# Side-chain edits in a minibinder against a PPM-type phosphatase

The target is a PPM-type phosphatase domain-containing protein from Desulfobulbales.

Target sequence: MGAFVVKTPSSNSGELDWGVATRAFPGEEKSGDKHFVARTSTGWLLAVADGLGHGPEAAAASRALVEVLEQHTGEAPVELIRLCHEALKNTRGSAAAVVTIDRERCLLSWAGVGNVEGVIRHAPPASLPTQYITMRGGIVGYRLPGLLSSFLPLQDGDTLALATDGIGGDFVRAVDLPYPPDRLARHILDHYAKPTDDALVLVARWRFPSQGVSPP

Starting binder sequence: SKIIRLYGGVEISLEDLAEIIKKDFKDEFKDLTDEEREELKENFSENLGLSEEQIEELMEALR

Computed backbone of the complex, before any changes:
Amino acid sequence: MGAFVVKTPSSNSGELDWGVATRAFPGEEKSGDKHFVARTSTGWLLAVADGLGHGPEAAAASRALVEVLEQHTGEAPVELIRLCHEALKNTRGSAAAVVTIDRERCLLSWAGVGNVEGVIRHAPPASLPTQYITMRGGIVGYRLPGLLSSFLPLQDGDTLALATDGIGGDFVRAVDLPYPPDRLARHILDHYAKPTDDALVLVARWRFPSQGVSPP
Amino acid sequence: SKIIRLYGGVEISLEDLAEIIKKDFKDEFKDLTDEEREELKENFSENLGLSEEQIEELMEALR
């Protein structure tokens, strides 16, 4: 069993705390599911990739996708997906969801292709309903649909969850649980992962900077 | 610089909002279909909380 939790503590700014839980297809050493999280000059980039199939070829596809993201962290979600599309043309291809956060404006942008699911739950007393990523049919590396980003403001305490299709859709019910992101990701994996697929969930929580020193 | 108040109290100038959105489209905003333009307007209304007047101003700034 290749289930494990990946955590990077938010030791610096405290704006984004996040965690990942993932499990490879039973019998495989490598998962076709990958995550990516990076600080950028204007904020954050988060992504989840679901390489088609399972095993080494799926892992190679999702790895190649993450490598493109590593080289292009300043680009917007639709442009990142287009760059990944060109890079993945000789792979099995991948589904992907890509999210950017503009830190100064507290504004999130996202786009997705294939069967990755994304949700944002607002903490009380926020007035916005739960938001979902609009996914378009297609395969990064083979056939892209017409792509549009969604845009939405982030509020203090917002929780973002991105899940590959190895996580059952009812996971959305768990996103409100009062766990830190790494524990919430583990809980979702433990309770909602399908036994017949690679599974990955990335959970991130946005907090307004406690050290929010305004520039003079 | 006209300030727009989004859902949840986030404030942003029209120019800054247009710049953020333009990054996603680069030179392709002019090539959006009518259906894609309506989807974008729905996103602006539902997710950002913009009025129809504000949406019209934003769409013009994106040209």

All structures and effects on binding described here are computed predictions, and none is a laboratory measurement.

## The loop after helix 1 and the contacts around target F151

Step 1, K26A, is predicted to be neutral relative to the starting design, which serves as the reference until a superior variant replaces it. Binder K26, in the loop after helix 1, forms a salt bridge with target E75 and lies against target E79. Alanine keeps no stable contact, so these interactions appear dispensable. The edit is not retained.

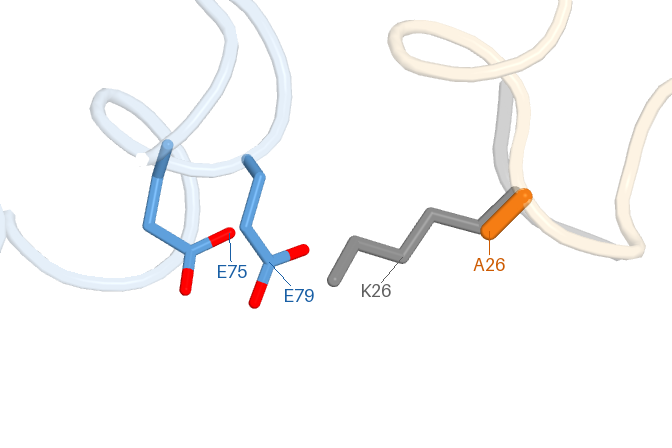
K26A beside target E75 and E79, with the old side chain in gray, the new one in orange and target residues in blue. Here and below, any dashes link polar atoms that lie close in one sampled model; the text follows the consensus of the predictions, so the two can differ.

Step 2, I12D/K26Y, gives a poorer predicted binder and is discarded. In the reference, I12 on strand 2 rests against target R105, but the variant cannot be placed on the target with confidence. Putting a charge at a hydrophobic strand position may be costly, although its effect cannot be separated from that of the tyrosine.

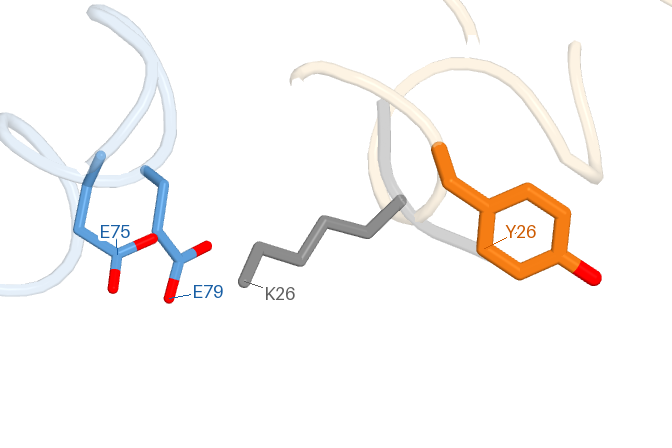
The K26Y edit, shown with target E75 and E79.

Step 3, D24I/N43W, is far inferior by the score and is rejected. Binder D24, on helix 1, hydrogen-bonds to target S109 and S149, while binder N43, on helix 2, bonds to the backbone of target F151. No reliable binding mode emerges for the variant. Isoleucine has no polar side-chain atoms and tryptophan is much bulkier than asparagine, so either edit could disrupt these bonds.

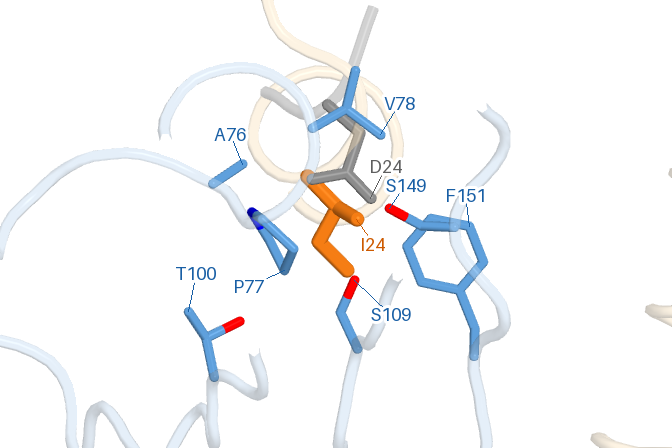
D24I, with the variant superposed on the earlier design's pose, among target A76, P77, V78, T100, S109, S149 and F151.

In step 4, K26M/L48I is predicted to be damaging, and the reference stands. Binder L48, on helix 2, sits against target F151 and L152; the placement of the variant is uncertain. Since alanine is tolerated at binder position 26, suspicion falls on isoleucine, whose β-branched shape suits helices less well than leucine does. Neither edit is tested alone, however.

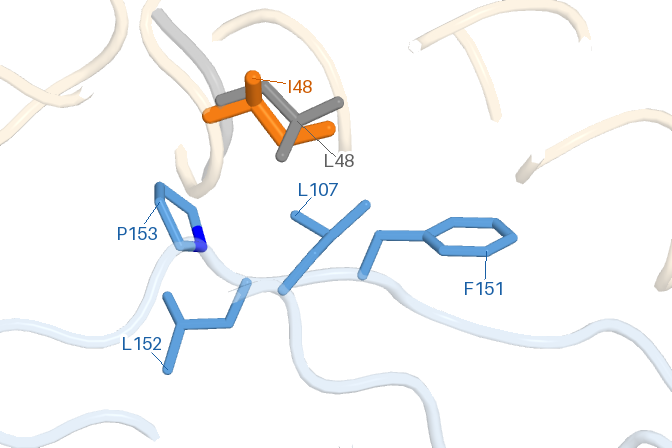
L48I next to target L107, F151, L152 and P153.

Step 5, D24E, is predicted to be tolerated, with no gain, and is not carried forward. Glutamate preserves the hydrogen bonds to target S109 and S149 and the packing against target A76 and F151. It no longer packs against target S149, while binder L40 gains contact with target L148. The site seems to accept a carboxylate on either length of side chain.

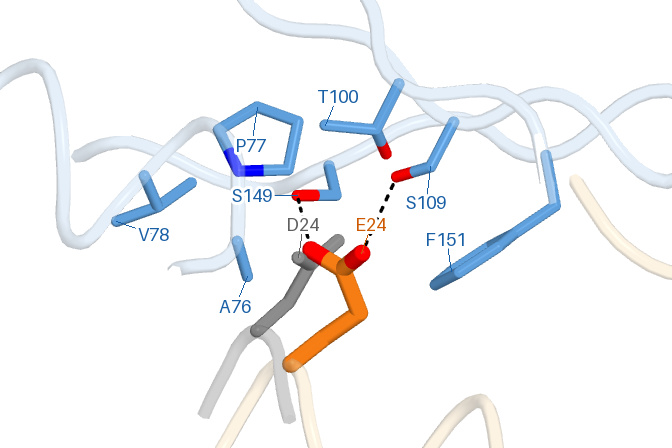
D24E surrounded by target A76, P77, V78, T100, S109, S149 and F151.

Step 6, N43Q, yields a far better predicted binder, which becomes the reference. Like asparagine, glutamine lies against target S150 and hydrogen-bonds to the backbone of target F151, but it also bonds to the backbone of target S149. Its extra methylene plausibly lets the amide engage more of this exposed main chain. Binder L40 again meets target L148, though the same contact accompanies no gain in step 5.

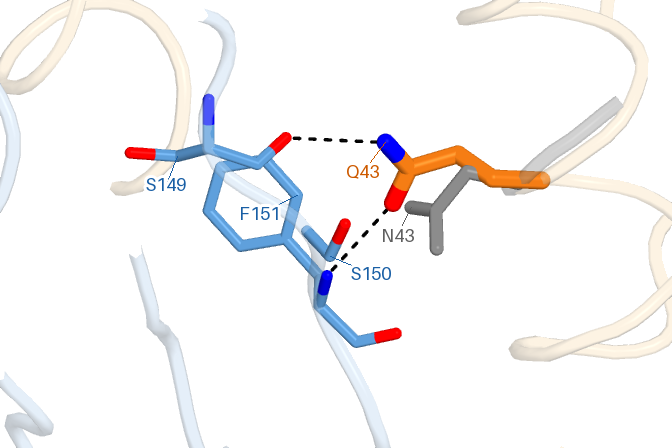
N43Q alongside target S149, S150 and F151.

Step 7, G9M/Q43K, is predicted to be strongly deleterious and is dropped. Binder G9, on strand 2, has no persistent target contact in the reference, and the variant has no dependable pose. Lysine cannot both donate and accept hydrogen bonds as the glutamine amide does. Replacing glycine might also strain the binder's backbone, so the blame cannot be assigned to one edit.

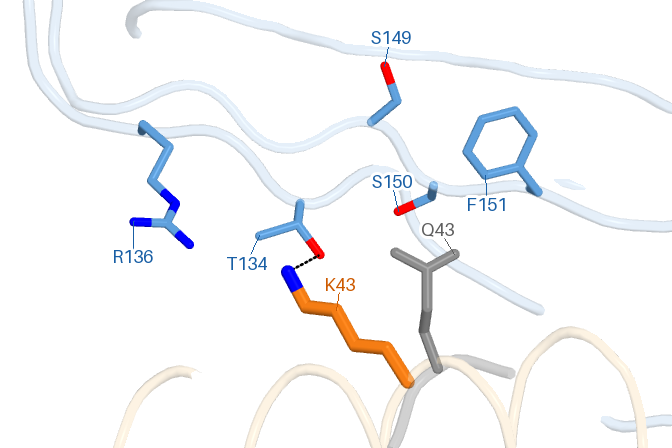
Q43K with target T134, R136, S149, S150 and F151.

## The binder's strands and their surroundings

Step 8, E11F, is level with the reference by the score and is not adopted. Binder E11, on strand 2, makes no lasting contact with the target, whereas phenylalanine reaches target P216. That proline is at the end of the chain and probably mobile, which may explain why touching it adds little.

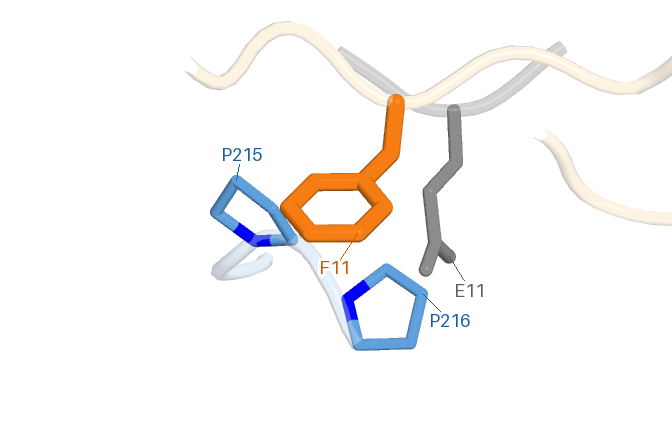
E11F near target P215 and P216.

In step 9, Y7N/D16S is predicted to be beneficial, and both edits enter the reference. At binder loop position 7, asparagine contacts target L128 as tyrosine does. On helix 1, serine stays against target R105 but gives up the aspartate's salt bridge to it. These contacts do not explain the gain, and neither edit can be credited individually.

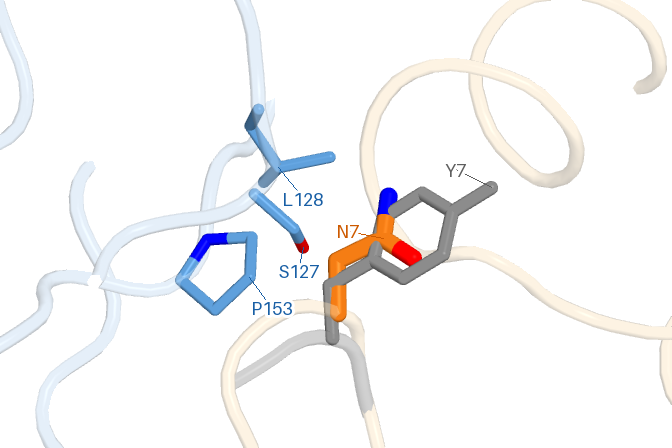
Y7N with target S127, L128 and P153.

Step 10, L6Q, produces a much poorer predicted binder, so leucine stays. Both side chains reach from strand 1 to target P153, but in the variant binder V10 loses its contact with that proline. A new hydrogen bond between binder N47 and target Q131 does not compensate. A polar amide probably disturbs the small hydrophobic cluster that binder L6 and V10 form around the proline.

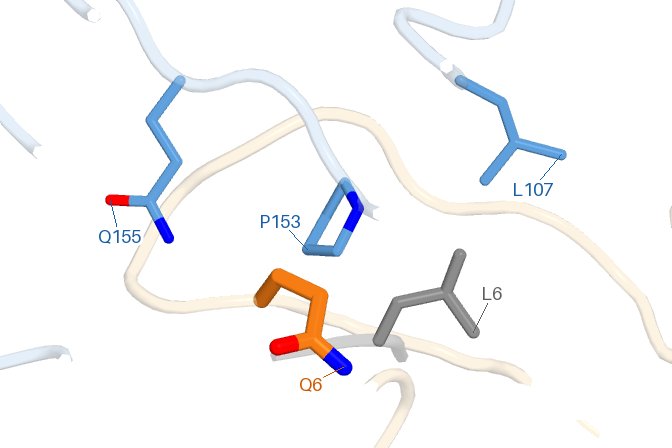
L6Q beside target L107, P153 and Q155.

## The helices and neighboring positions

Step 11, I21L, is far inferior by the score and is not kept. Either isomer contacts target F151 from helix 1, yet with leucine, binder V10 separates from target C106 and P153. A loss so far away in the sequence suggests that the shape of I21 helps position the binder's strands relative to its helix. Equal size and similar hydrophobicity do not make two residues interchangeable.

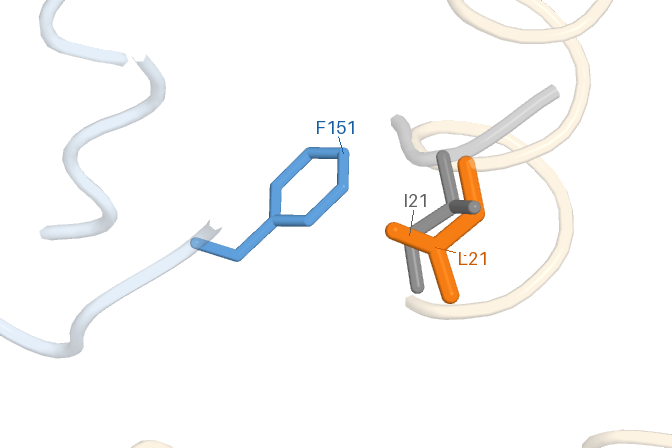
I21L against target F151.

Step 12, L32K, is predicted to be severely damaging, leaving the reference unchanged. Binder L32, in the loop between the helices, only grazes target L148, and lysine holds no stable target contact. Nevertheless, the binder shifts, and its N7, I12 and D24 lose their packing against target L128, R105 and A76, respectively. The leucine likely supports the binder's own fold, a role that a charged side chain would fill poorly.

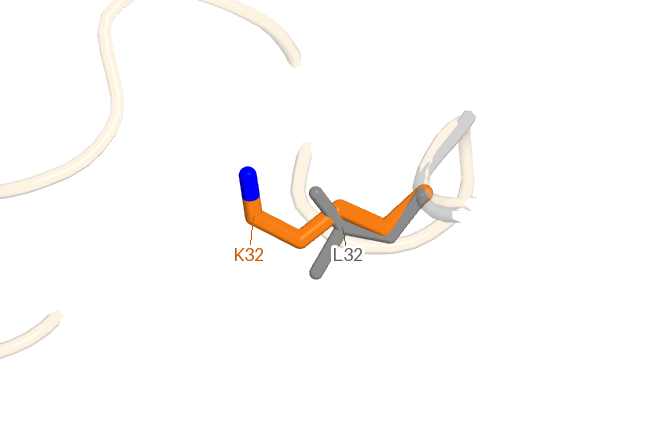
L32K, with the old binder superposed on the new pose and no target residue near enough to draw.

In step 13, E11W is predicted to be neutral and is set aside. Neither glutamate nor tryptophan engages the target consistently. Together with step 8, this suggests that binder position 11 lies outside the useful interface, where a larger aromatic surface has little to bury itself against.

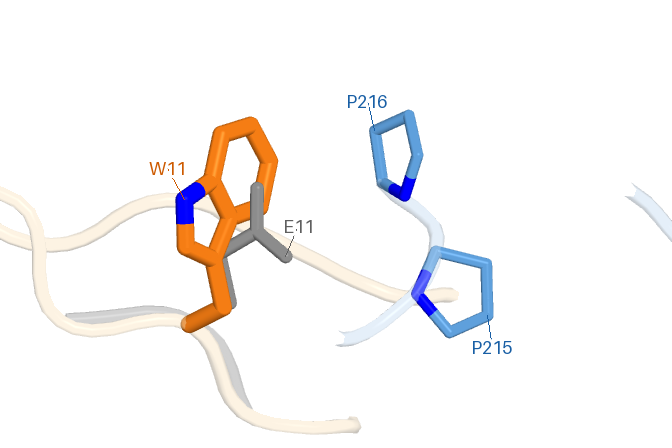
E11W, shown with target P215 and P216.

Step 14, I20F, is superior by the score and becomes the reference. Isoleucine at this helix 1 position contacts target D102, R105 and L107. Phenylalanine keeps these partners and extends to target L108, S109 and F151, so the ring appears to cover the target's strands more completely. In addition, binder S16 forms side-chain and backbone hydrogen bonds to target R105, and binder F25 reaches target F151. Binder V10 loses contact with target C106, so that loss alone is unlikely to account for step 11.

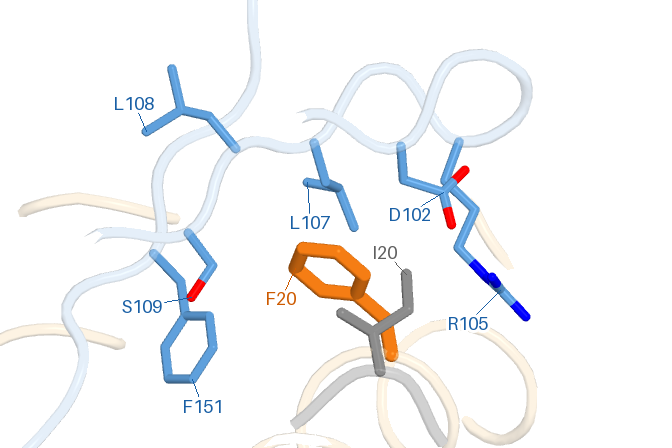
I20F among target D102, R105, L107, L108, S109 and F151.

Step 15, E39M, is predicted to be tolerated but brings no advantage, and glutamate remains. Binder E39, on helix 2, forms a salt bridge with target R136 and leans on target L148, while methionine only brushes both. The ion pair may contribute little because surrounding water competes for its charges.

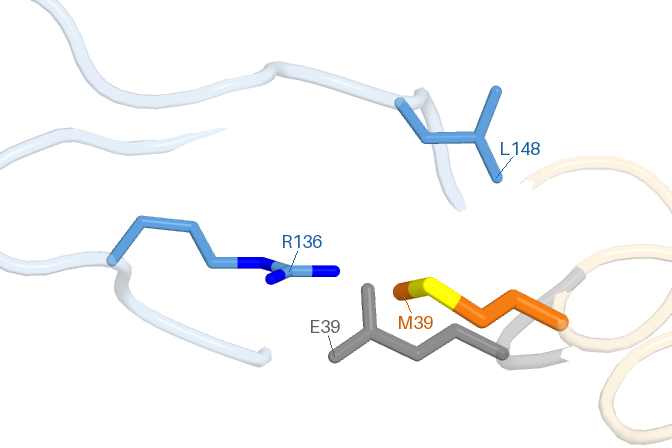
E39M with target R136 and L148.

Step 16, E15D/F20Y, is about equal by the score, and the reference is retained. Binder position 15, on helix 1, has no sustained target contact with either acid. Tyrosine still lies against target D102, R105, L107 and F151, no longer packs against target L108, and hydrogen-bonds to the backbone and side chain of target S109. Meanwhile, binder D24 loses its bond to that serine and its packing against target S149. The new bonds may therefore simply replace existing interactions.

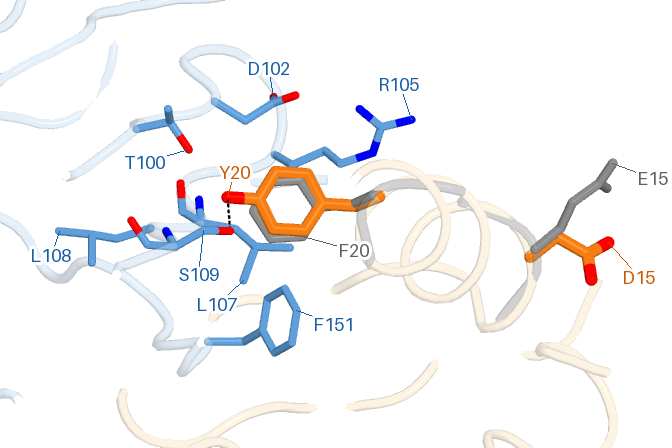
F20Y and E15D, with target T100, D102, R105, L107, L108, S109 and F151.

Step 17, F25I/E39S, is predicted to be neutral and is not incorporated. Binder F25, at the end of helix 1, contacts target L148 and F151, whereas isoleucine maintains neither contact. Serine at binder position 39 keeps only a glancing contact with target R136. Binder D24 also loses its packing against target S149, and binder K26 a salt bridge with target E79. The contacts do not explain why these losses are tolerated, although the result agrees with steps 1 and 15 on the minor role of those ion pairs.

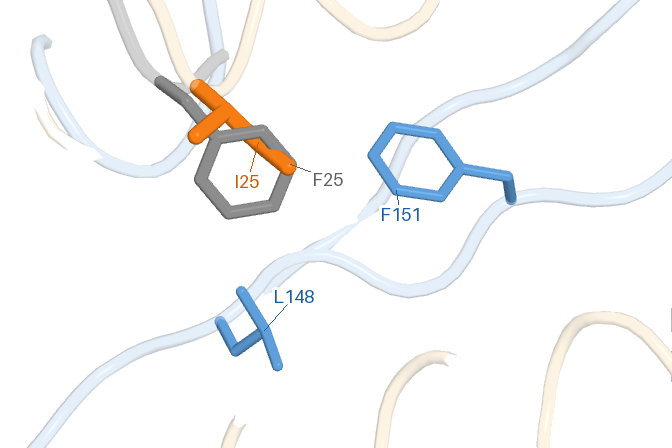
F25I beside target L148 and F151.

## The interface as a whole

The best design is the reference from step 14. It carries Y7N/D16S/I20F/N43Q and is a far better predicted binder than the starting design, with a confidently modelled interface.

Final binder sequence: SKIIRLNGGVEISLESLAEFIKKDFKDEFKDLTDEEREELKEQFSENLGLSEEQIEELMEALR

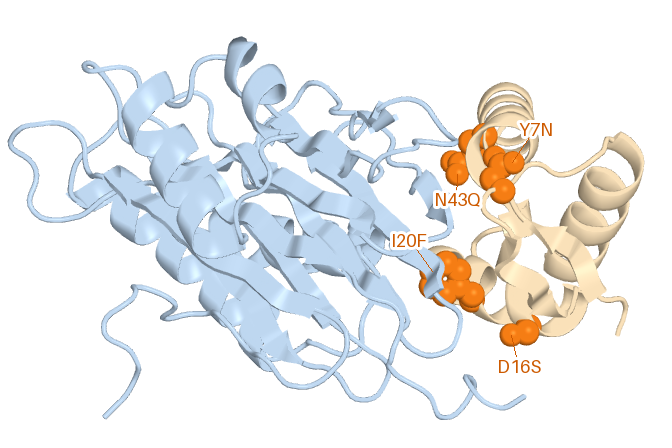
The whole final complex, with the target in pale blue, the binder in pale orange and side chains that differ from the start as orange spheres.

The predictions favor a binder that covers the target's strands around L107 and F151–P153 with nonpolar side chains and hydrogen-bonds to the adjoining backbone. The clearest preferences are glutamine at binder position 43, long enough to reach the backbone of both target S149 and F151, and an aromatic ring at position 20. Either aspartate or glutamate serves at binder position 24, facing target S109 and S149. Binder N7 and S16 are favored as a pair, with their separate contributions unknown.

The predictions also favor keeping binder L6 against target P153, I21 against target F151 and L32 in the loop, and, less certainly, I12 and L48. They show little to gain from aromatics at binder position 11 and little dependence on the salt bridges of binder K26 and E39. The changes they most clearly disfavor are polar or charged replacements for binder L6 and L32, leucine in place of I21, and the paired edits that put tryptophan or lysine at position 43.